Antibody changes at the surface of a colicin D domain-containing protein

The surface covered by this antibody Fv was a patch of strands, helices and loops on a colicin D domain-containing protein from Haloferacaceae. It offered aliphatic side chains for packing, along with threonines, aspartates and exposed backbone for hydrogen bonding. All structures and binding effects described here were computed rather than measured.

Target sequence: MGDRHRNSGASTPEKFKHASDFGVSGSWNKENKQKFKRALIDHITDSDTIVIDGTYHNKPVIHLFNTVTNNNVITSQSGEFISGWALSEDQKKHITTTGDL

Starting antibody: VH: DVQLQESGPSLVKPSQTLSLTCSVTGDSKNFPFLSWIRKFPGNRLEYMGYVMGYGVAKYNPSLKSRISITRDTSKNQYYLDLNSVTTEDTATYYCANVGLYYWGQGTLVTVSA VL: DIVLTQSPATLSVTPGNSVSLSCRASQSVGSILHWYQQKSHESPRLLIKYASQLESGIPSRFRGRGRGTRFRLSINSVETEDFGMYFCQQSGHRNRTFGGGTKLEIK

Here is the predicted structure of the unmutated complex.
């Protein structure tokens, strides 16, 4: 085992507001935080998730975008979770044409 | 500035495992997402797969049963293992970042009896 | 997998003339198609990202266009340093794939 997961940002209440987009409902608590972390891992490993090297708020990031669910997970270039949500059609257009959000 | 350097044997016998290392150096950058690509004789490029910061890798389905891409974040090193090689695996092997902007110099690996 | 078919396989040109290289995808890749140049004994170099965005440091004589399944790379007034291999590459679907390449050579 060479790597550790870097998803500490997923443990904050602000980032949990998007958990329902990933199929996790309910309040911010220990159980639902773990469910959300598992849902993010499932998203990242899904065969329909593509990797887009782009920007978020003009900063270089990695987008992990699922072309079926339209969910996007954003990490720093070092792999730390920044945010994630189901993209709107306009956001999907931007990310798939320029890599930018 | 980021530098990628492939290393490993230049000659591997059929049925053995081809093992390569990609070392990432330069001005303090970690690459949690690193790709391996190979170029066959005749200039055909094949994307082999990548590994990400969770230690999870995604592979080209044509290689899925034989390939492993792994990472040691403490050393900024990434590894390619390709099992049960044949002469058809002879190629120049490159590591690159996931955006394919930064590429290593490439290392030729010949599979020959 | 998305198959990228590049044509022509070889293109001979006299420096100063202009050329256009084609890349056709077997299914739509939207705009997530990139162009690379590879000269002898060098690693691939990104020229154009997202079909039409010129990468920093690449001469303006290079121009990309297209979307969906049909893409072109144009080089206006080819210079001697432009000879080499050109590859298209898609990242819009599961497995990233490259085209078979076009060799640009001196006529």
């Amino acid at each position: 085992m060479g790597d550790r997961h870097r998803n500490s940002g997923a443990s904050t209440p602000e980032k949990f507001k998007h958990a329902s987009d990933f199929g996790v409902s309910g309040s911010w608590n220990k159980e639902n935080k773990q469910k959300f972390k598992r849902a993010l891992i499932d998203h990242i490993t899904d065969s329909d998730t593509i990797v887009i090297d782009g920007t978020y708020h003009n900063k270089p990031v990695i987008h992990l975008f699922n072309t079926v669910t339209n969910n996007n997970v954003i990490t720093s270039q070092s792999g730390e979770f920044i945010s994630g949500w189901a993209l709107s059609e306009d956001q999907k257009k931007h990310i798939t044409t320029t890599g930018d959000l | 500035d980021v530098q990628l350097q492939e290393s490993g044997p230049s000659l591997v016998k059929p049925s053995q495992t081809l093992s390569l290392t990609c070392s990432v150096t330069g001005d303090s950058k970690n690459f949690p997402f690193l790709s391996w690509i190979r170029k066959f004789p005749g200039n055909r490029l094949e994307y082999m797969g990548y590994v990400m910061g969770y230690g999870v890798a995604k592979y080209n389905p044509s290689l899925k049963s034989r390939i492993s891409i792994t990472r040691d974040t403490s050393k900024n090193q990434y590894y390619l293992d390709l099992n049960s090689v044949t002469t058809e695996d002879t190629a120049t092997y490159y590591c690159a970042n996931v955006g394919l902007y930064y590429w290593g110099q490439g290392t030729l690996v010949t599979v020959s009896a | 997998d998305i198959v990228l078919t590049q044509s022509p396989a070889t293109l001979s040109v006299t420096p100063g003339n202009s050329v256009s290289l084609s890349c056709r995808a077997s299914q739509s890749v939207g705009s997530i198609l990139h162009w690379y140049q590879q000269k002898s004994h060098e690693s691939p170099r990104l020229l154009i990202k997202y079909a039409s965005q010129l990468e920093s440091g690449i001469p303006s004589r290079f121009r990309g266009r297209g979307r969906g399944t049909r893409f072109r790379l144009s080089i206006n007034s080819v210079e001697t340093e432009d000879f080499g291999m050109y590859f298209c590459q898609q990242s819009g679907h599961r497995n990233r794939t490259f085209g078979g390449g076009t060799k640009l050579e001196i006529k």

Numbering runs sequentially along each chain, not by an antibody scheme. At the start, heavy-chain Phe33, Tyr50, Met52 and Val98 covered the target's hydrophobic Ile44, Val51, Ile62 and Leu64. Light-chain Ser31, Ile32 and Tyr50 lay along target Thr96 to Gly99, and light-chain Arg94 formed a salt bridge with target Asp48. Each trial was built on and compared with the best design so far, called the template.

Trial 1. Light-chain Ile32→Tyr, in CDR-L1, was predicted to be severely damaging. The isoleucine had rested against target Thr96, whereas the variant could not be placed on the target with confidence. A large aromatic ring may not have fitted where a compact branched side chain had sat.

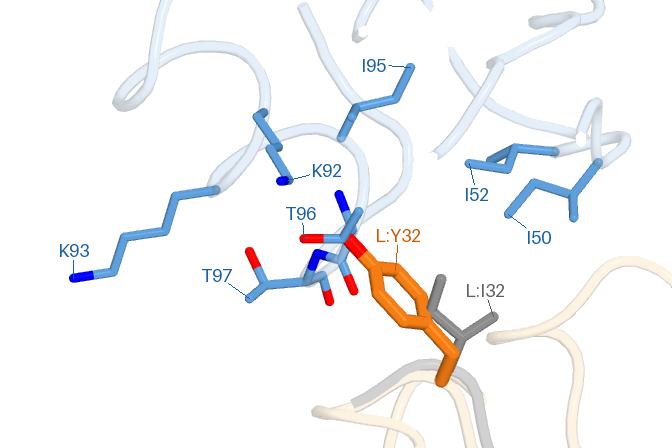
Light-chain Ile32→Tyr near target Ile50, Ile52 and Thr96, with the old side chain in gray, the new one in orange and target residues in blue. Here and below, any dashes link polar atoms that lie close in one sampled model; some don't hold up in repeat predictions, and the text doesn't count them.

Trial 2. Light-chain Ile32→Val/Ser91→Leu was predicted to destabilize the complex greatly. No reliable binding arrangement emerged. Valine shortened the side chain facing target Thr96, while leucine added bulk in CDR-L3, where serine had grazed target Ile50. Either lost packing or crowding could have been responsible.

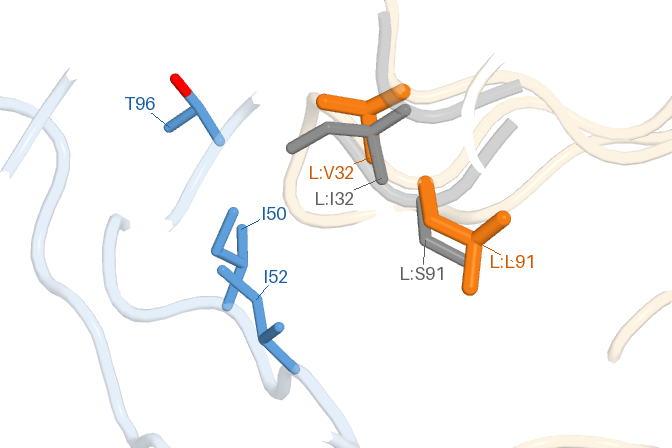
Light-chain Ile32→Val/Ser91→Leu with target Ile50, Ile52 and Thr96.

Trial 3. Light-chain Tyr50→His, in CDR-L2, was predicted to weaken binding. Tyrosine had covered target Thr97, Thr98 and Gly99, but the smaller, more polar histidine hydrogen-bonded to the backbone of target Asp53 and Gly54. The antibody shifted, separating heavy-chain Phe33 from target Ile62 and heavy-chain Val98 from target Val51. New contacts elsewhere apparently did not compensate.

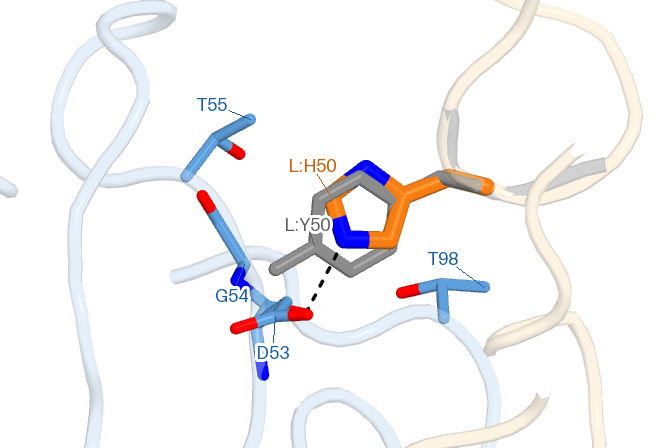
Light-chain Tyr50→His with target Asp53, Gly54, Thr55 and Thr98.

Trial 4. Heavy-chain Val98→Lys with light-chain Arg94→Leu was predicted to be highly damaging. The model settled on no dependable pose. The first change put a charge where CDR-H3 had met hydrophobic target Val51, and the second removed the CDR-L3 salt bridge to target Asp48. Both were plausible costs, but their shares could not be separated.

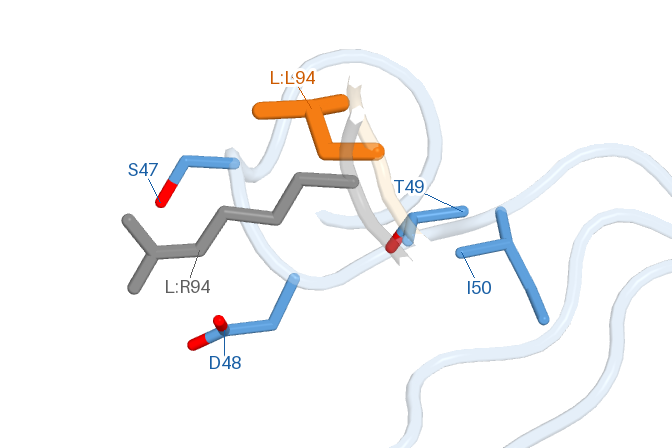
Light-chain Arg94→Leu beside target Ser47, Asp48, Thr49 and Ile50.

Trial 5. Heavy-chain Tyr50→Asn, in CDR-H2, was predicted to destabilize the complex. The ring had lain against target Val51, and without it the antibody's placement became uncertain. A short polar amide was probably a poor cover for that nonpolar side chain.

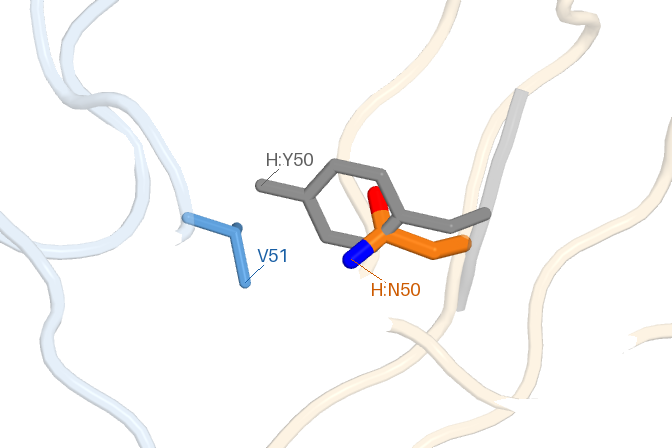
Heavy-chain Tyr50→Asn with target Val51.

Trial 6. Pairing heavy-chain Met52→Leu with light-chain Ser31→Asp weakened predicted binding. In CDR-H2, methionine had reached target Ile44, whereas the branched leucine met target Val51 in a shifted pose. In CDR-L1, serine's packing against target Thr97 gave way to a glancing contact between aspartate and target Thr98. Either the altered shape or the added charge may have been unsuitable.

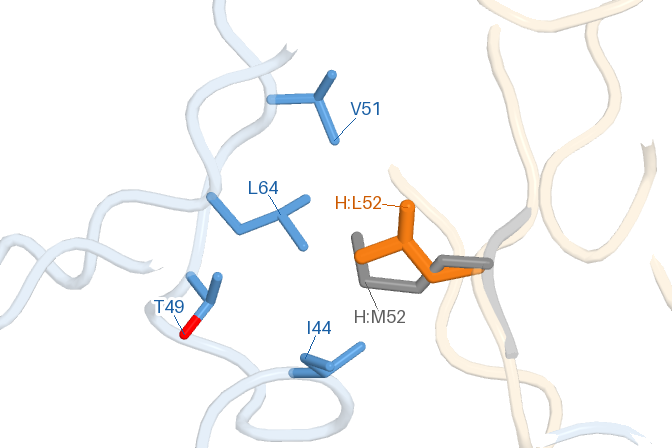
Heavy-chain Met52→Leu among target Ile44, Thr49, Val51 and Leu64.

Trial 7. Heavy-chain Tyr54→Gly/Val56→Thr with light-chain Arg94→Phe was predicted to be damaging. In CDR-H2, the tyrosine had contacted target His5, Arg6 and Ile44, and the valine had brushed target Thr45. The antibody moved, and none of the new residues held a steady contact. Giving up both aromatic packing and the salt bridge to target Asp48 was the likely cost.

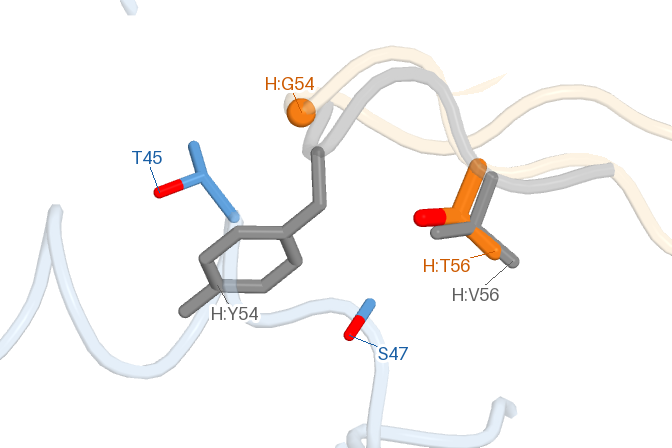
Heavy-chain Tyr54→Gly/Val56→Thr with target Thr45 and Ser47.

Trial 8. Heavy-chain Phe31→Arg, in CDR-H1, was predicted to strengthen binding, and the variant became the template. Phenylalanine had lacked a consistent partner, while arginine lightly touched target Gln77 and Ser78. Elsewhere, heavy-chain Tyr101 gained packing against target Asp53. A flexible charged side chain may have suited this polar loop, although such faint contacts did not fully explain the gain.

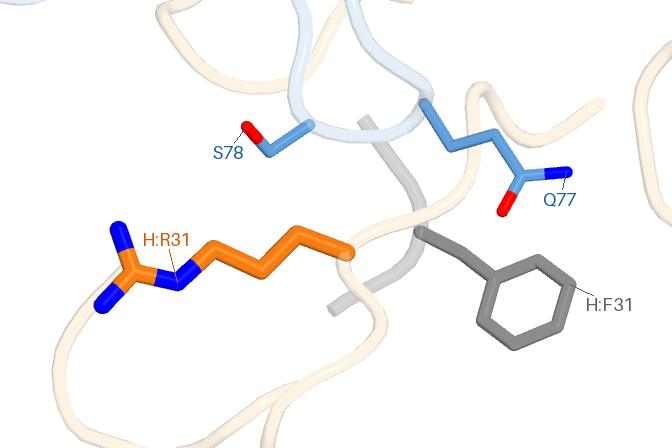
Heavy-chain Phe31→Arg beside target Gln77 and Ser78.

Trial 9. Heavy-chain Asn30→Ser/Phe33→Ile, also in CDR-H1, was predicted to be advantageous, and both changes were carried forward. Serine gave up asparagine's marginal contact with target Gln77. Isoleucine kept the packing against target Ile62 and Gly79, added target Ser78, and made a backbone-to-backbone hydrogen bond with target Gln77. Heavy-chain Tyr101 also bonded to that glutamine, though light-chain Arg96 lost its bond to the backbone of target Val51. The smaller isoleucine may have let the loop settle closer, but neither change was tested alone.

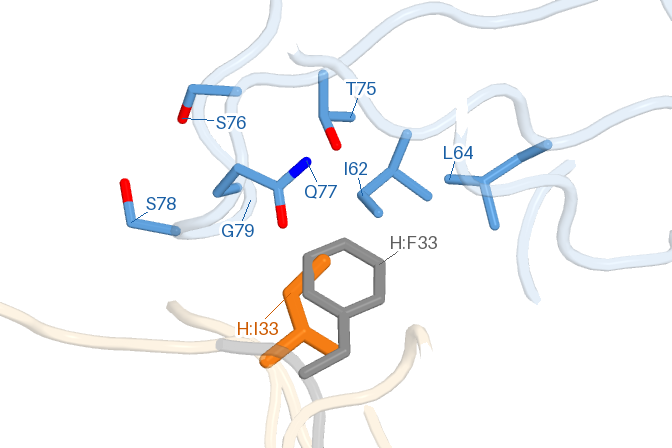
Heavy-chain Phe33→Ile with target Ile62, Leu64 and Thr75 to Gly79.

Trial 10. Heavy-chain Pro32→Trp/Tyr50→Ile was predicted to weaken binding sharply. No trustworthy pose was found. The CDR-H1 proline had only skimmed target Gln77, but it may have held the loop in a shape that bulky tryptophan could not. Replacing the tyrosine also took the ring off target Val51, as in trial 5.

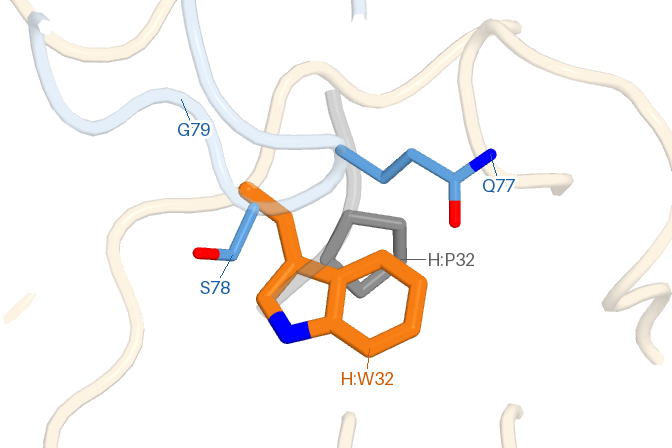
Heavy-chain Pro32→Trp near target Gln77, Ser78 and Gly79.

Trial 11. Heavy-chain Gly53→Phe with light-chain Tyr50→His was predicted to destabilize the complex. The CDR-H2 glycine had scarcely met target Ser78, whereas phenylalanine reached target Arg6, Asn7 and Ile44. Histidine retained the template tyrosine's bond to the backbone of target Asp53 and its contact with target Thr98, but lost target Ile52, Thr97 and Gly99. Heavy-chain Ile33 also left target Ile62 and Ser78, so new packing seemed to come at the expense of established contacts.

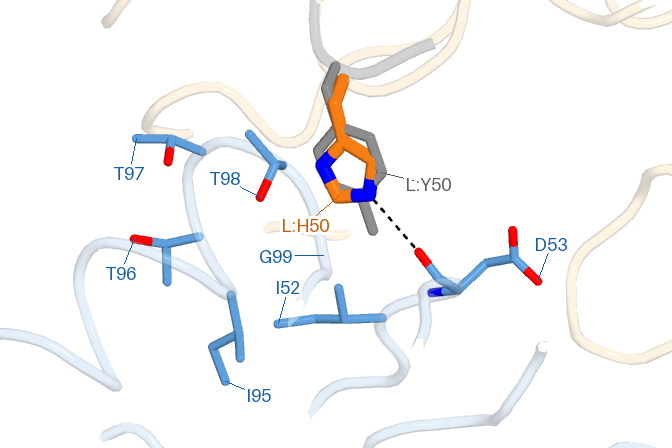
Light-chain Tyr50→His with target Ile52, Asp53 and Ile95 to Gly99.

Trial 12. For heavy-chain Arg31→Leu with light-chain Tyr50→Ile, the predicted damage was large. The pose shifted, taking leucine to target Ile44 and Thr75, and isoleucine to target Pro60, away from the tyrosine's former partners. Heavy-chain Ile33 lost its packing against target Ile62 and its backbone bond to target Gln77. A new salt bridge from light-chain Arg96 to target Asp53 apparently could not offset the disruption.

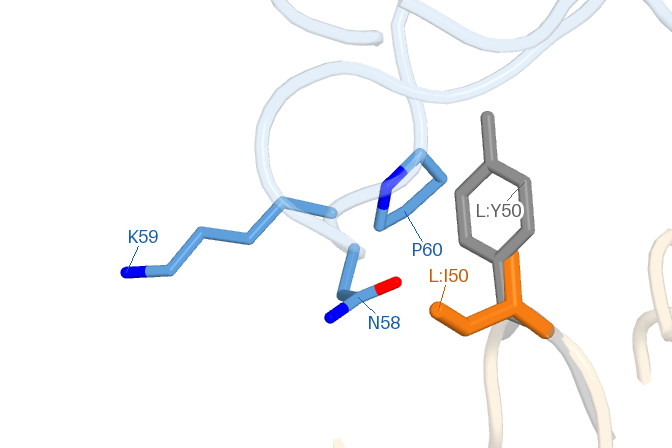
Light-chain Tyr50→Ile with target Asn58, Lys59 and Pro60.

Trial 13. Light-chain Ser31→Ala was predicted to be tolerated, with no clear gain or loss, so the template stayed unchanged. In this template, serine had only brushed target Thr96 and Thr97, while alanine packed against the latter. The hydroxyl therefore seemed dispensable.

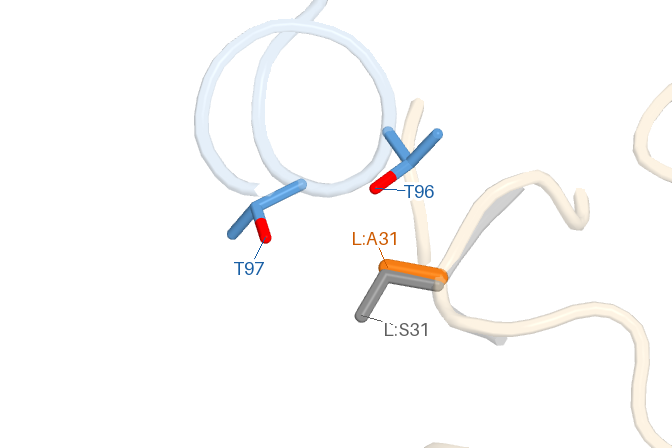
Light-chain Ser31→Ala beside target Thr96 and Thr97.

Trial 14. Light-chain Tyr50→Met/Ser91→Gly/Arg94→Pro was predicted to weaken binding greatly. The antibody adopted a different pose, with methionine against target Gly54, Thr55 and Pro60. Glycine made a backbone-to-backbone bond with target Asp53, while proline merely grazed target Ile50 and could not replace the salt bridge to target Asp48. Introducing both flexible glycine and rigid proline may also have reshaped CDR-L3.

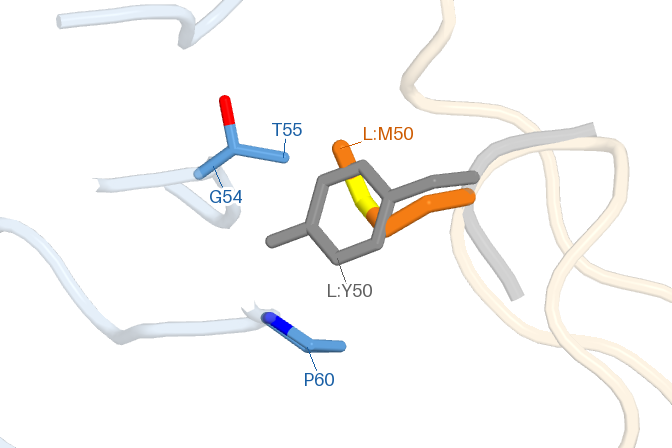
Light-chain Tyr50→Met with target Gly54, Thr55 and Pro60.

Trial 15. Heavy-chain Tyr101→Lys with light-chain Ser31→Ala/Tyr50→Met was predicted to stabilize the complex, and all three changes were kept. In CDR-H3, lysine surrendered the contacts with target Asp53 and Gln77 and found no steady replacement. Alanine packed against target Thr97 and made a backbone-to-backbone bond with target Thr96. Methionine covered target Ile52, Thr97 and Thr98 but lacked the tyrosine's bond to the backbone of target Asp53, which light-chain framework Lys49 now supplied. Light-chain Gln53 also bonded to the backbone of target Thr98. The flexible methionine may have let its neighbors approach, but no change could take sole credit, and the contrast with trial 14 suggested that context mattered.

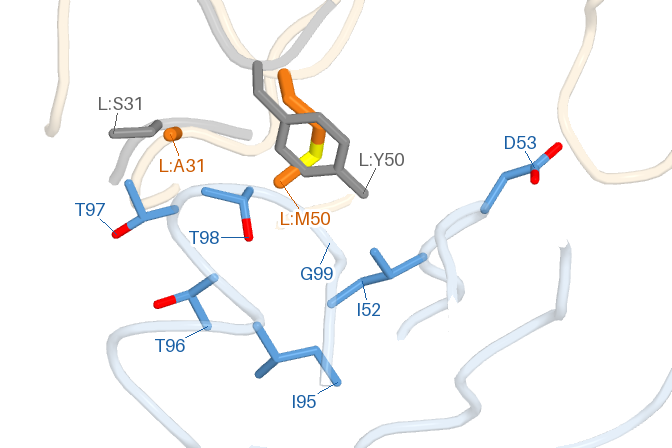
Light-chain Ser31→Ala/Tyr50→Met with target Ile52, Asp53 and Ile95 to Gly99.

The best design overall came from trial 15 and was predicted to bind far better than the starting antibody. It carried heavy-chain Asn30→Ser/Phe31→Arg/Phe33→Ile/Tyr101→Lys and light-chain Ser31→Ala/Tyr50→Met, and its interface was modelled with confidence.

Final antibody: VH: DVQLQESGPSLVKPSQTLSLTCSVTGDSKSRPILSWIRKFPGNRLEYMGYVMGYGVAKYNPSLKSRISITRDTSKNQYYLDLNSVTTEDTATYYCANVGLKYWGQGTLVTVSA VL: DIVLTQSPATLSVTPGNSVSLSCRASQSVGAILHWYQQKSHESPRLLIKMASQLESGIPSRFRGRGRGTRFRLSINSVETEDFGMYFCQQSGHRNRTFGGGTKLEIK

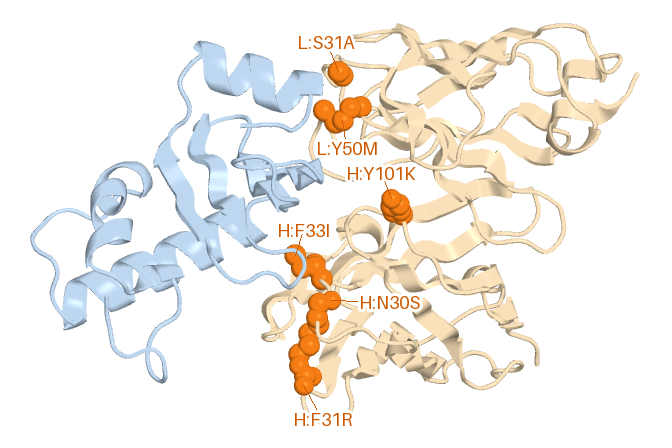
The whole final complex, with the target in pale blue, the antibody in pale orange and side chains that differ from the start as orange spheres.

Against this target, the predictions favored nonpolar packing bordered by hydrogen bonds to the target's backbone. Target Val51 and Ile62 were covered by aromatic heavy-chain Tyr50 and compact heavy-chain Ile33 and Val98, while flexible heavy-chain Met52 reached target Ile44. The patch formed by target Ile52 and Thr96 to Thr98 suited small light-chain Ala31, branched light-chain Ile32 and, in the final combination, light-chain Met50. Polar anchors came from heavy-chain Lys58 at the backbone of target Asp46 and Thr49, heavy-chain Tyr54 at that of target Gly79, and positively charged light-chain Arg94 at target Asp48. Beside the target's Gln77 loop, arginine was preferred to phenylalanine at heavy-chain position 31.

The predictions most directly disfavored tyrosine at light-chain position 32, histidine at light-chain position 50 and asparagine at heavy-chain position 50. Every variant lacking light-chain Arg94 also fared worse, although each carried other changes. So did every variant that moved the antibody on the target, even when it gained contacts, which argued for refining the fit while preserving the pose.